# Mutating an antibody Fv against ribonuclease P protein component 4

The target was ribonuclease P protein component 4: MIHRNQDPKLQQIARERIDILFREAKLNPEYANRYVFLARKIAMKLNVKIPKEYKMRYCHNCYKYFTSKNVSIRTNAKTKAVEYRCKACGHANRYGYAREKV

The starting Fv, with heavy chain (HC) and light chain (LC) each numbered sequentially: VH: QVHLVQSGAEVKEPGSSVTVSCKASGGYFGGSTVSWVRQAPGQGLEWMGGIVIVTGITTSAQRFQGRVTFTADESTTTVYMDLSSLRSDDTAVYYCARFDVELDDEPPDDGRAPIISWGQGTLVTVSS VL: EIVMTQSPATLSLSSGERATLSCRASRSVDESLAWYQQKPGQAPRLLIYDASSLATGFSARFAGSGSGTEFTLTISSLQSEDSAIYYCQQTYEHPRWTFGQGTKVEIK

Co-folded model of the target and the binder:
Amino acid sequence: MIHRNQDPKLQQIARERIDILFREAKLNPEYANRYVFLARKIAMKLNVKIPKEYKMRYCHNCYKYFTSKNVSIRTNAKTKAVEYRCKACGHANRYGYAREKV
Amino acid sequence: QVHLVQSGAEVKEPGSSVTVSCKASGGYFGGSTVSWVRQAPGQGLEWMGGIVIVTGITTSAQRFQGRVTFTADESTTTVYMDLSSLRSDDTAVYYCARFDVELDDEPPDDGRAPIISWGQGTLVTVSS
Amino acid sequence: EIVMTQSPATLSLSSGERATLSCRASRSVDESLAWYQQKPGQAPRLLIYDASSLATGFSARFAGSGSGTEFTLTISSLQSEDSAIYYCQQTYEHPRWTFGQGTKVEIK
């Protein structure tokens, strides 16, 4: 017996819905925070991951969708990372410098 | 192996507009910040503005506000700079430059260096 | 806006001499400061990142130092291939990069 959160067909539907939600968040800023909330609920329920490119679009603490007015982007040389700091809650998403390929 | 290839040189009339394209390959395009920097003959580097690809956030230097627009097309991994109302002092080489980050959840590598890639430059000549 | 100021504007030295270039920021940028080398007809090349880290492909003759608002680039034994314009750039804020006006290094 396959559990619902392990069913490949349900998981694929969940990924498609997450893609739609993030497309709609970009097109509909007034609903973007709600769409992030829904995408996170779907991901948890069906045990799928939100793609990293979508996770970069919102605060990982308060889950607000980033706009030009609610985020500051700064380099932290000590940690070798770029910080996306949410002005609403003060949390920073952190993304390390890209690796050079030798 | 991040590469930025810019569109070719242009000769423009005063009052017209120019679009310079910058096609990126390699790395994660969506995690990039792209800046546009120009250099008039014999002058220093002048930052014009930039775009954070994943969020679409743009900003421009105050002296270009109202004249410059930055856009990106993720499907073709190309960024664009549109400069309008050209005048002779806009004659310059225009560069795109890209700063990349990792999206991998793995711990930071102590040996990391930033990847900052520059396009080859696009000469825009505005006839006087 | 973080304003970057370089000095001197031009540095004329003999081969083998030590070159010292200065860069000052109007506000602290911590250690998020880059140096670029630009030769005629070429795009700028990243030389130093994070104030003091040497980029791949450059000789250890180049050294960066400083933090906060005051930064220095040193070339320990000037060679003919080091003739170029050097720019400092704050990498602290994105996407608003700001550059110093440049220091031209030339060999007598």

All structures and binding changes here came from a model's assessment of each predicted interface, not from measurements.

## Mutant 1

HC E102M, L103Y and I115L with LC S32P left predicted affinity about the same. In CDR-H3, HC Met102 kept the backbone hydrogen bond to target Gly96, which does not require a particular side chain. HC Tyr103 added contact with target Glu53, while HC Leu115 lost Arg99 and Glu100. LC Pro32 gave up a hydrogen bond to target Thr75 but reached Ala77. Gains and losses may have cancelled, and the starting design remained the current lead.

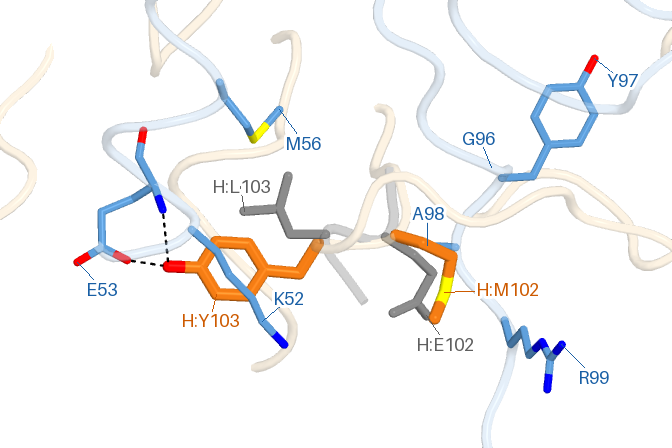
HC E102M and L103Y near target Lys52, Met56 and Gly96, with old side chains gray, new ones orange and target residues blue. These views use one predicted model apiece and draw its polar contacts as dashes; the text follows the consensus of the predictions, so the two can differ.

## Mutant 2

HC E106M, P107Y and I115V with LC D50E were disfavored by the calculation. The longer LC Glu50 preserved the salt bridge to target Lys80 and hydrogen bond to Tyr97, and HC Tyr107 found target Gly96. However, the smaller HC Val115 lost target Ala98 and Arg99, and HC Asp109 lost its Arg99 salt bridge. A looser hold on that target loop may have contributed.

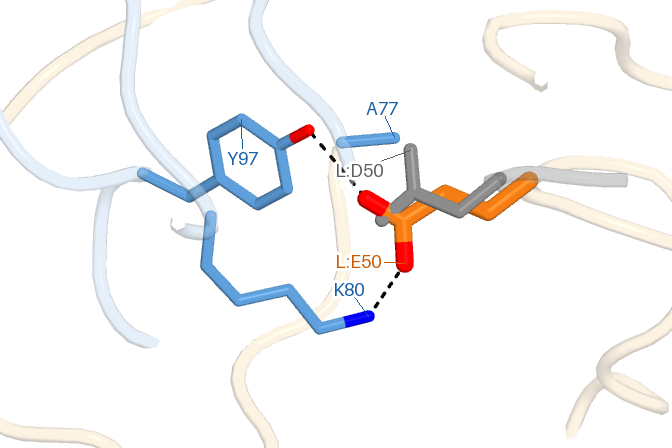
LC D50E beside target Ala77, Lys80 and Tyr97.

## Mutant 3

HC E102L and A113S made little difference to predicted binding. HC Leu102 kept the backbone bond to target Gly96 and lay along Gly96, Tyr97 and Ala98, but lost the glutamate's hydrogen bond to the Arg99 backbone. HC Ser113 stayed peripheral. Position 102 apparently did not need a charge.

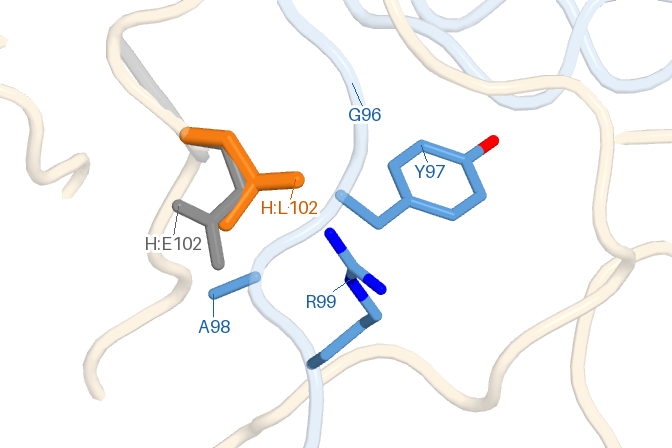
HC E102L against target Gly96 through Arg99.

## Mutant 4

With HC E106Y and LC S53T, predicted affinity was lower. HC Tyr106 only brushed target Arg94, where glutamate had made no lasting contact, and LC Thr53 stayed as marginal to target Lys80 as serine had been. These contacts did not explain the drop.

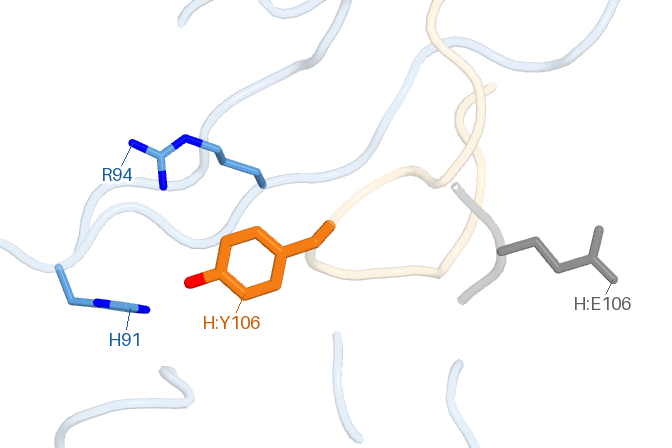
HC E106Y near target His91 and Arg94, with the old binder overlaid on the new pose.

## Mutant 5

HC Y28H, D100Y and P107D with LC S32Y were strongly disfavored by the calculation. The model could not place this mutant reliably, so its contacts were unknown. In the current lead, HC Asp100 bonded backbone to backbone with target Ala98, and LC Ser32 to the Thr75 backbone. Tyrosine could have crowded either site.

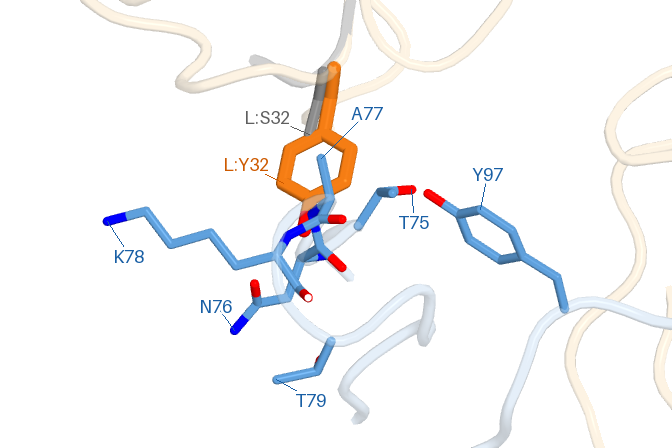
LC S32Y near target Thr75 through Thr79, with the mutant overlaid on the earlier design's pose.

## Mutant 6

HC D109W and LC Y92G left predicted affinity essentially unchanged. HC Trp109 traded the salt bridge with target Arg99 for contact with Ala81, Arg94, Tyr95 and Gly96. LC Gly92, in CDR-L3, lost the tyrosine's interactions with target Arg74 but retained the backbone bond to Thr75. The tryptophan's broad surface may have offset the losses.

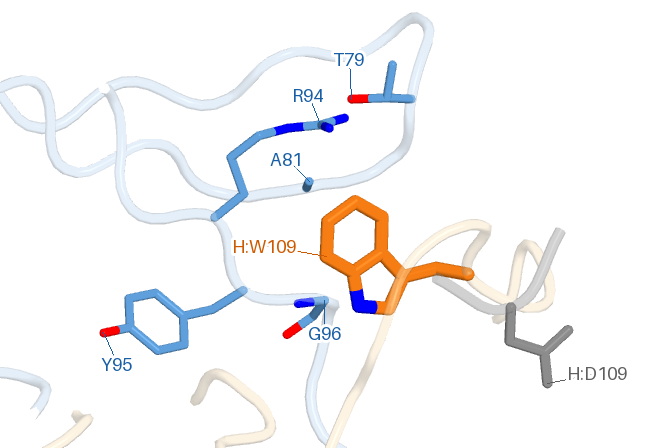
HC D109W near target Ala81, Arg94 and Tyr95, with the old binder overlaid on the new pose.

## Mutant 7

HC F99G, V101F and D109S with LC H94I were predicted to impair binding severely. HC Phe99 and Val101 had covered a hydrophobic patch of target Val82, Tyr95 and Tyr97. Glycine abandoned it, and HC Phe101 held only Val82. HC Ser109 made no lasting contact, and LC Ile94 lacked histidine's hydrogen bond to target Thr75. Exposing the patch was a plausible cost, though no mutation was isolated.

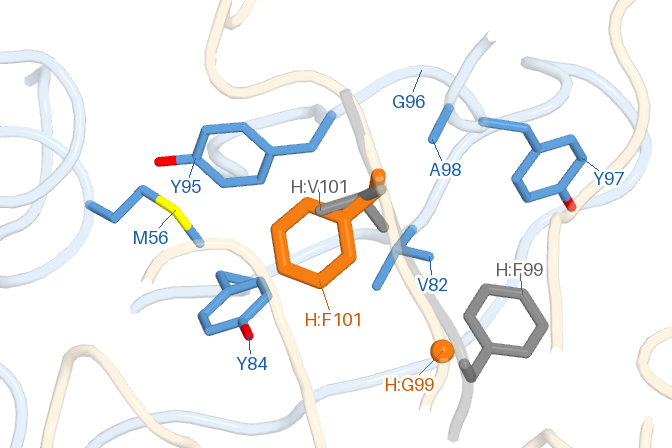
HC V101F and F99G facing target Val82, Tyr95 and Tyr97.

## Mutant 8

For HC V52Q and D105W with LC S32F and Y49E, predicted affinity was much lower. In CDR-H2, polar HC Gln52 kept target Ile73 but lost Tyr84. LC Phe32 spread over target Thr75, Asn76 and Ala77 without serine's hydrogen bond, and framework LC Glu49 made no lasting contact. HC Trp105 reached target Tyr95 and Gly96, but HC Glu102 and Arg112 lost hydrogen bonds to the target backbone, suggesting that CDR-H3 had been disturbed.

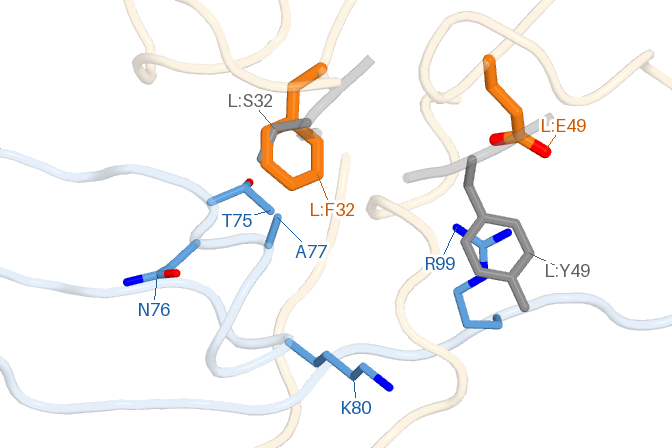
LC S32F and Y49E near target Thr75, Ala77 and Lys80.

## Mutant 9

The calculation heavily disfavored the combination of HC V52L, I57Q, L103F and D105N. HC Gln57 and Phe103 kept their predecessors' partners, and HC Asn105 made only glancing contacts. HC Leu52 lost target Tyr84, while HC Asp109 lost its Arg99 salt bridge. Both replacements for HC Val52 had now appeared in strongly disfavored mutants, hinting that a compact side chain fitted best.

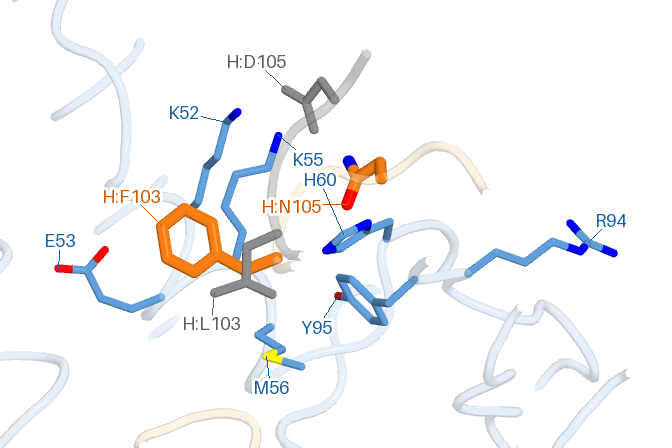
HC L103F and D105N near target Lys52, Met56 and His60.

## Mutant 10

HC F99Y and D104E with LC S32T and H94F lowered predicted affinity. HC Tyr99 sat only loosely against target Val82 and Tyr97, and HC Glu104 lost aspartate's salt bridge to target Lys52. LC Thr32 and Phe94 each lost a hydrogen bond to target Thr75. Even conservative swaps seemed able to upset the geometry these contacts needed.

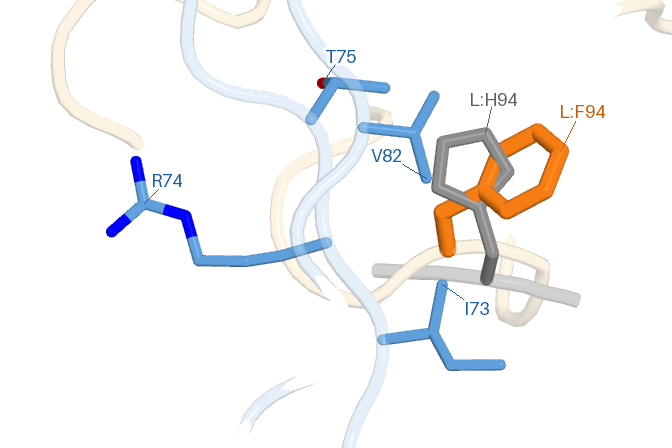
LC H94F beside target Ile73, Arg74 and Thr75.

## Mutant 11

HC G31L, D104G and I115F with LC D50T were predicted to impair binding. HC Leu31 gained contact with target Met56, but HC Phe115 kept only Glu100. Removing the acidic side chains cost the salt bridges from HC 104 to target Lys52 and from LC 50 to target Lys80. That probably mattered on such a basic surface.

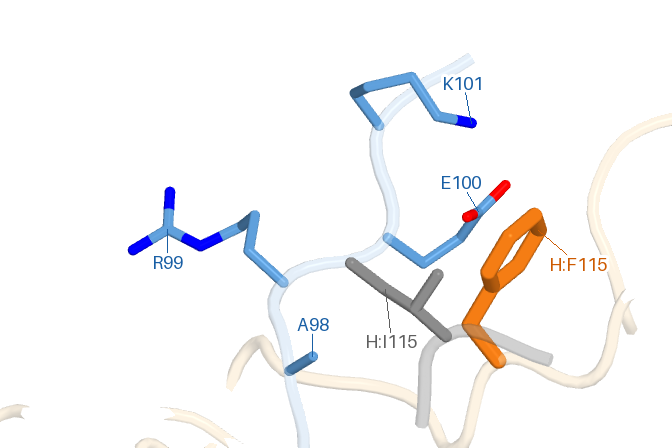
HC I115F beside target Ala98 through Lys101.

## Mutant 12

Predicted affinity was also lower with HC G31L and P114I plus LC Y92N and H94F. HC Leu31 again met target Met56, and HC Ile114 retained target Tyr97. LC Asn92 lost the backbone bond to target Thr75, and LC Phe94 lost both Arg74 and the Thr75 hydrogen bond. The bond between HC Asp100 and target Ala98 also disappeared, so weaker backbone pairing in both chains was a possible cause.

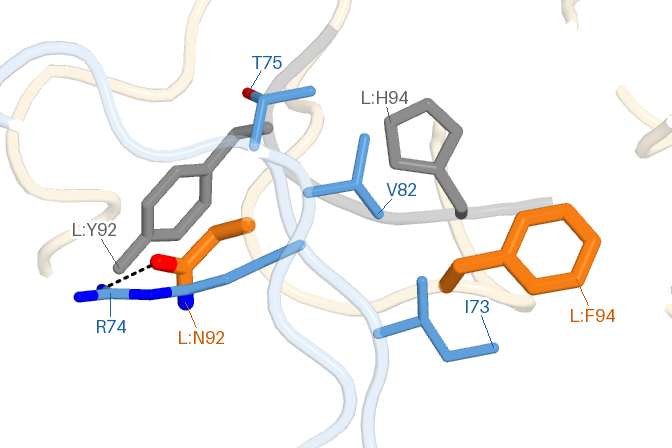
LC H94F and Y92N along target Ile73, Arg74 and Thr75.

## Mutant 13

HC G56D and I115R were predicted to improve binding. HC Asp56 reached target Lys26, which glycine had not engaged, a suitable charge pairing although no salt bridge appeared. HC Arg115 retained only target Ala98. Elsewhere, HC Glu74 formed a salt bridge with target Arg57 and HC Asp105 hydrogen-bonded to His60, while HC Asp109 lost Arg99. Neither mutation could be credited alone, and both were carried forward in the new current lead.

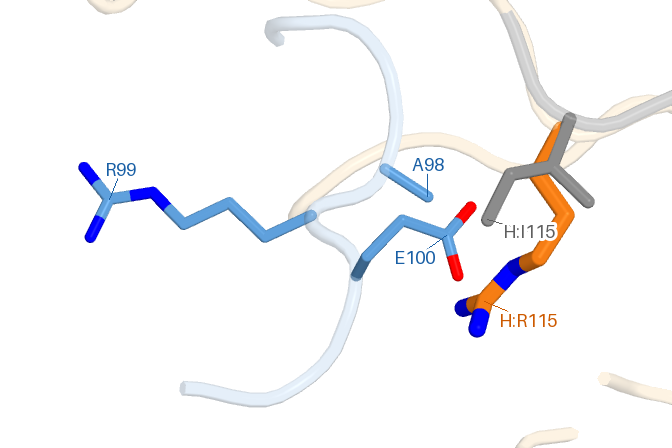
HC I115R beside target Ala98, Arg99 and Glu100.

## Mutant 14

Adding HC D100M and E102Y with LC Y92D and E93W lowered predicted affinity. HC Met100 lost the backbone bond to target Ala98, and HC Tyr102 kept its Gly96 bond but lost Ala98 and Arg99. LC Asp92 took over the salt bridge to target Arg74 from position 93, where tryptophan now rested against the arginine. With that charge pair replaced, the CDR-H3 losses seemed the likelier cause.

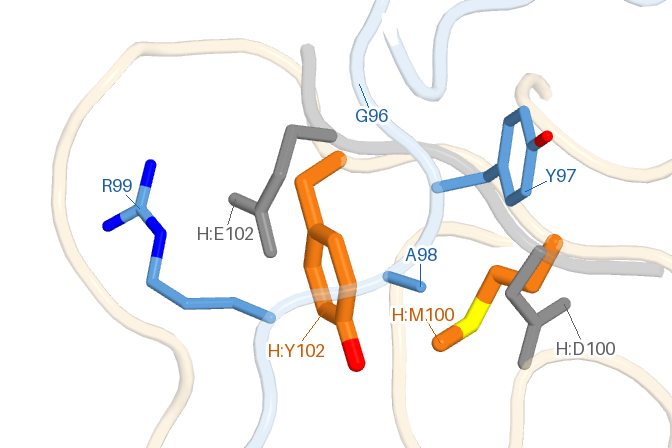
HC E102Y and D100M along target Gly96 through Arg99.

## Mutant 15

HC G30S and LC H94Q were neither favored nor disfavored by the calculation. HC Ser30 gained contact with target Glu53. LC Gln94 kept the backbone bond to target Ile73 but lost Arg74, Val82 and the Thr75 hydrogen bond. Histidine's extra contacts therefore looked dispensable here, perhaps offset by a restored salt bridge between HC Asp109 and target Arg99. Mutant 13 remained the current lead.

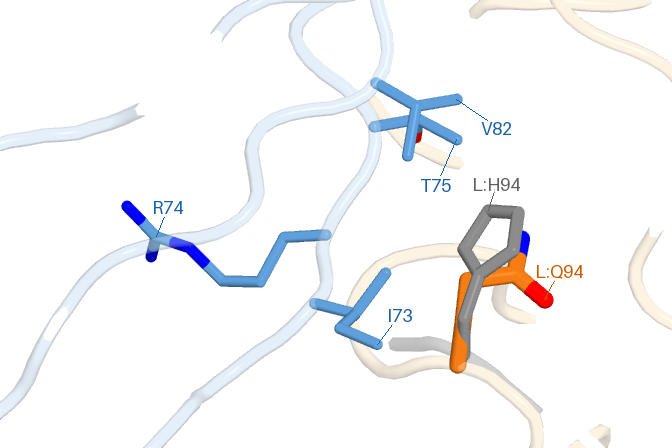
LC H94Q near target Ile73, Arg74, Thr75 and Val82.

## Mutant 16

With HC G30S, E102L, L103S and R112G, predicted affinity was higher. HC Arg112 had hydrogen-bonded to target Tyr97 but placed a positive charge beside Arg99. Glycine removed that charge, and the backbones of HC Gly112 and Ala113 now bonded to target Glu100, with Gly112 also bonding to Arg99. HC Leu102 lay along target Gly96 through Ala98 and added a backbone bond to Lys52. HC Ser30 and Ser103 made only light contact.

G30S and E102L had each appeared in neutral mutants, so relief of repulsion and closer backbone pairing offered a plausible, unproven explanation. All four mutations were kept in the new current lead.

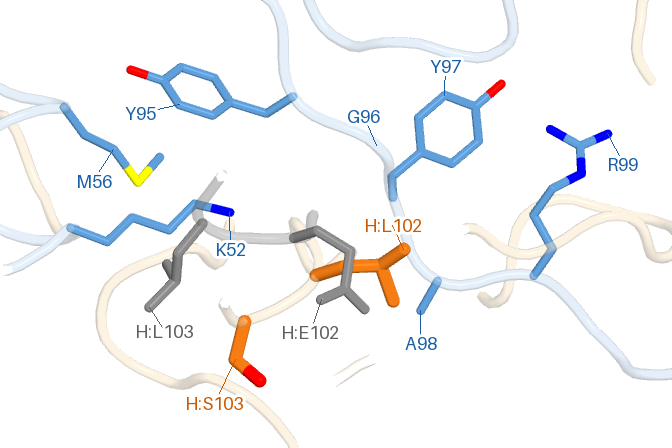
HC E102L and L103S near target Lys52 and Gly96 through Arg99.

## Mutant 17

HC T55W and V101L were predicted to impair binding sharply. HC Trp55 turned marginal contacts into extensive ones with target Arg57, Phe66, Val71, Ile73 and Tyr84, and hydrogen-bonded to the Met56 backbone. HC Leu101 lost target Met56, and HC Tyr28 lost its bond to Glu53. The contacts did not explain so large a drop, though the added bulk may have strained the fit.

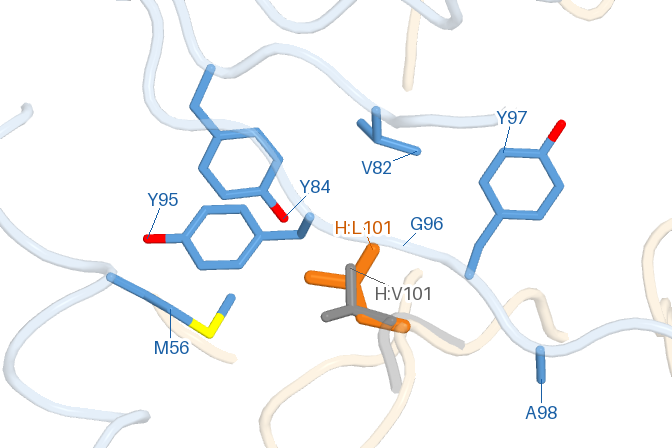
HC V101L among target Met56, Val82 and Tyr95.

## Mutant 18

LC E31D and E93P left predicted affinity about where it was. The shorter LC Asp31 only grazed target Lys78, and LC Pro93 gave up the salt bridge to target Arg74. Neither interaction appeared essential, and the current lead stood.

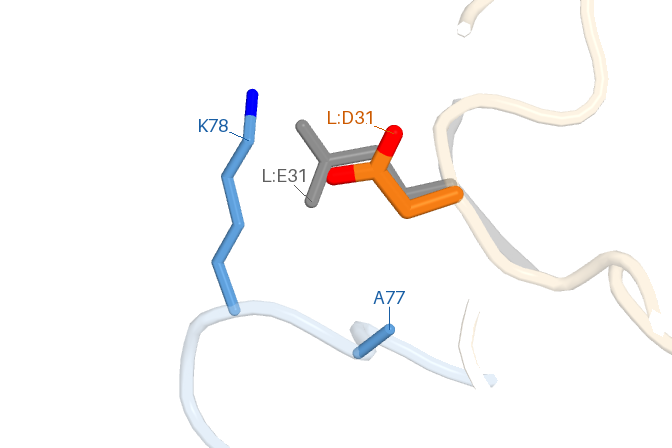
LC E31D beside target Ala77 and Lys78.

## The final design and what the predictions favored

Mutant 16 was the best overall, carrying HC G30S, G56D, E102L, L103S, R112G and I115R on an unchanged LC. Its interface was confidently modelled, and its predicted affinity was much higher than at the start.

The final sequences: VH: QVHLVQSGAEVKEPGSSVTVSCKASGGYFSGSTVSWVRQAPGQGLEWMGGIVIVTDITTSAQRFQGRVTFTADESTTTVYMDLSSLRSDDTAVYYCARFDVLSDDEPPDDGGAPRISWGQGTLVTVSS VL: EIVMTQSPATLSLSSGERATLSCRASRSVDESLAWYQQKPGQAPRLLIYDASSLATGFSARFAGSGSGTEFTLTISSLQSEDSAIYYCQQTYEHPRWTFGQGTKVEIK

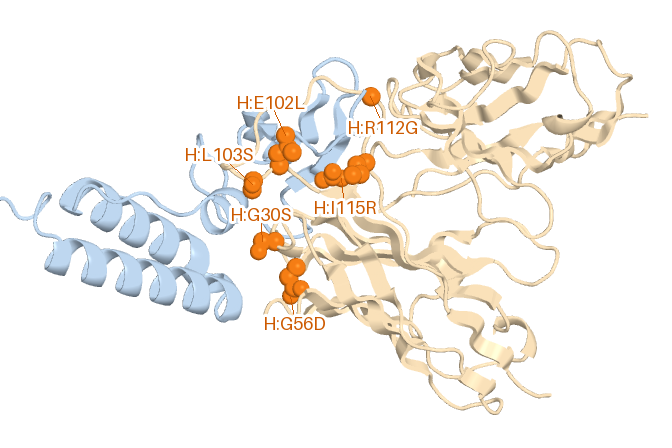
The whole final complex, with the target pale blue, the binder pale orange and side chains that differ from the start as orange spheres.

The predictions favored backbone pairing along two stretches of the target. HC 100, 102, 112, 113 and 115 bonded to the loop from Gly96 to Glu100, while LC 91, 92 and 94 bonded to the strand from Ile73 to Thr75. Side chains there had some freedom: leucine suited HC 102, and the best design had glycine at HC 112, removing a positive charge beside target Arg99.

The hydrophobic surface around target Ile73, Val82, Tyr95 and Tyr97 was best served by phenylalanine at HC 99 and compact valines at HC 52 and 101. Acidic side chains suited the basic rim, with HC Asp104 at target Lys52, HC Asp56 near Lys26, and LC Asp50 at Lys80 or, finally, Arg99. The salt bridges from HC 109 and LC 93 were more expendable.

The calculations argued against enlarging HC 52, 55 or 101, putting aromatics at LC 32 or phenylalanine at LC 94, and replacing HC Asp100, HC Asp104 or LC Asp50. Each of those warnings came from mutants carrying several mutations, so none was established for a single position.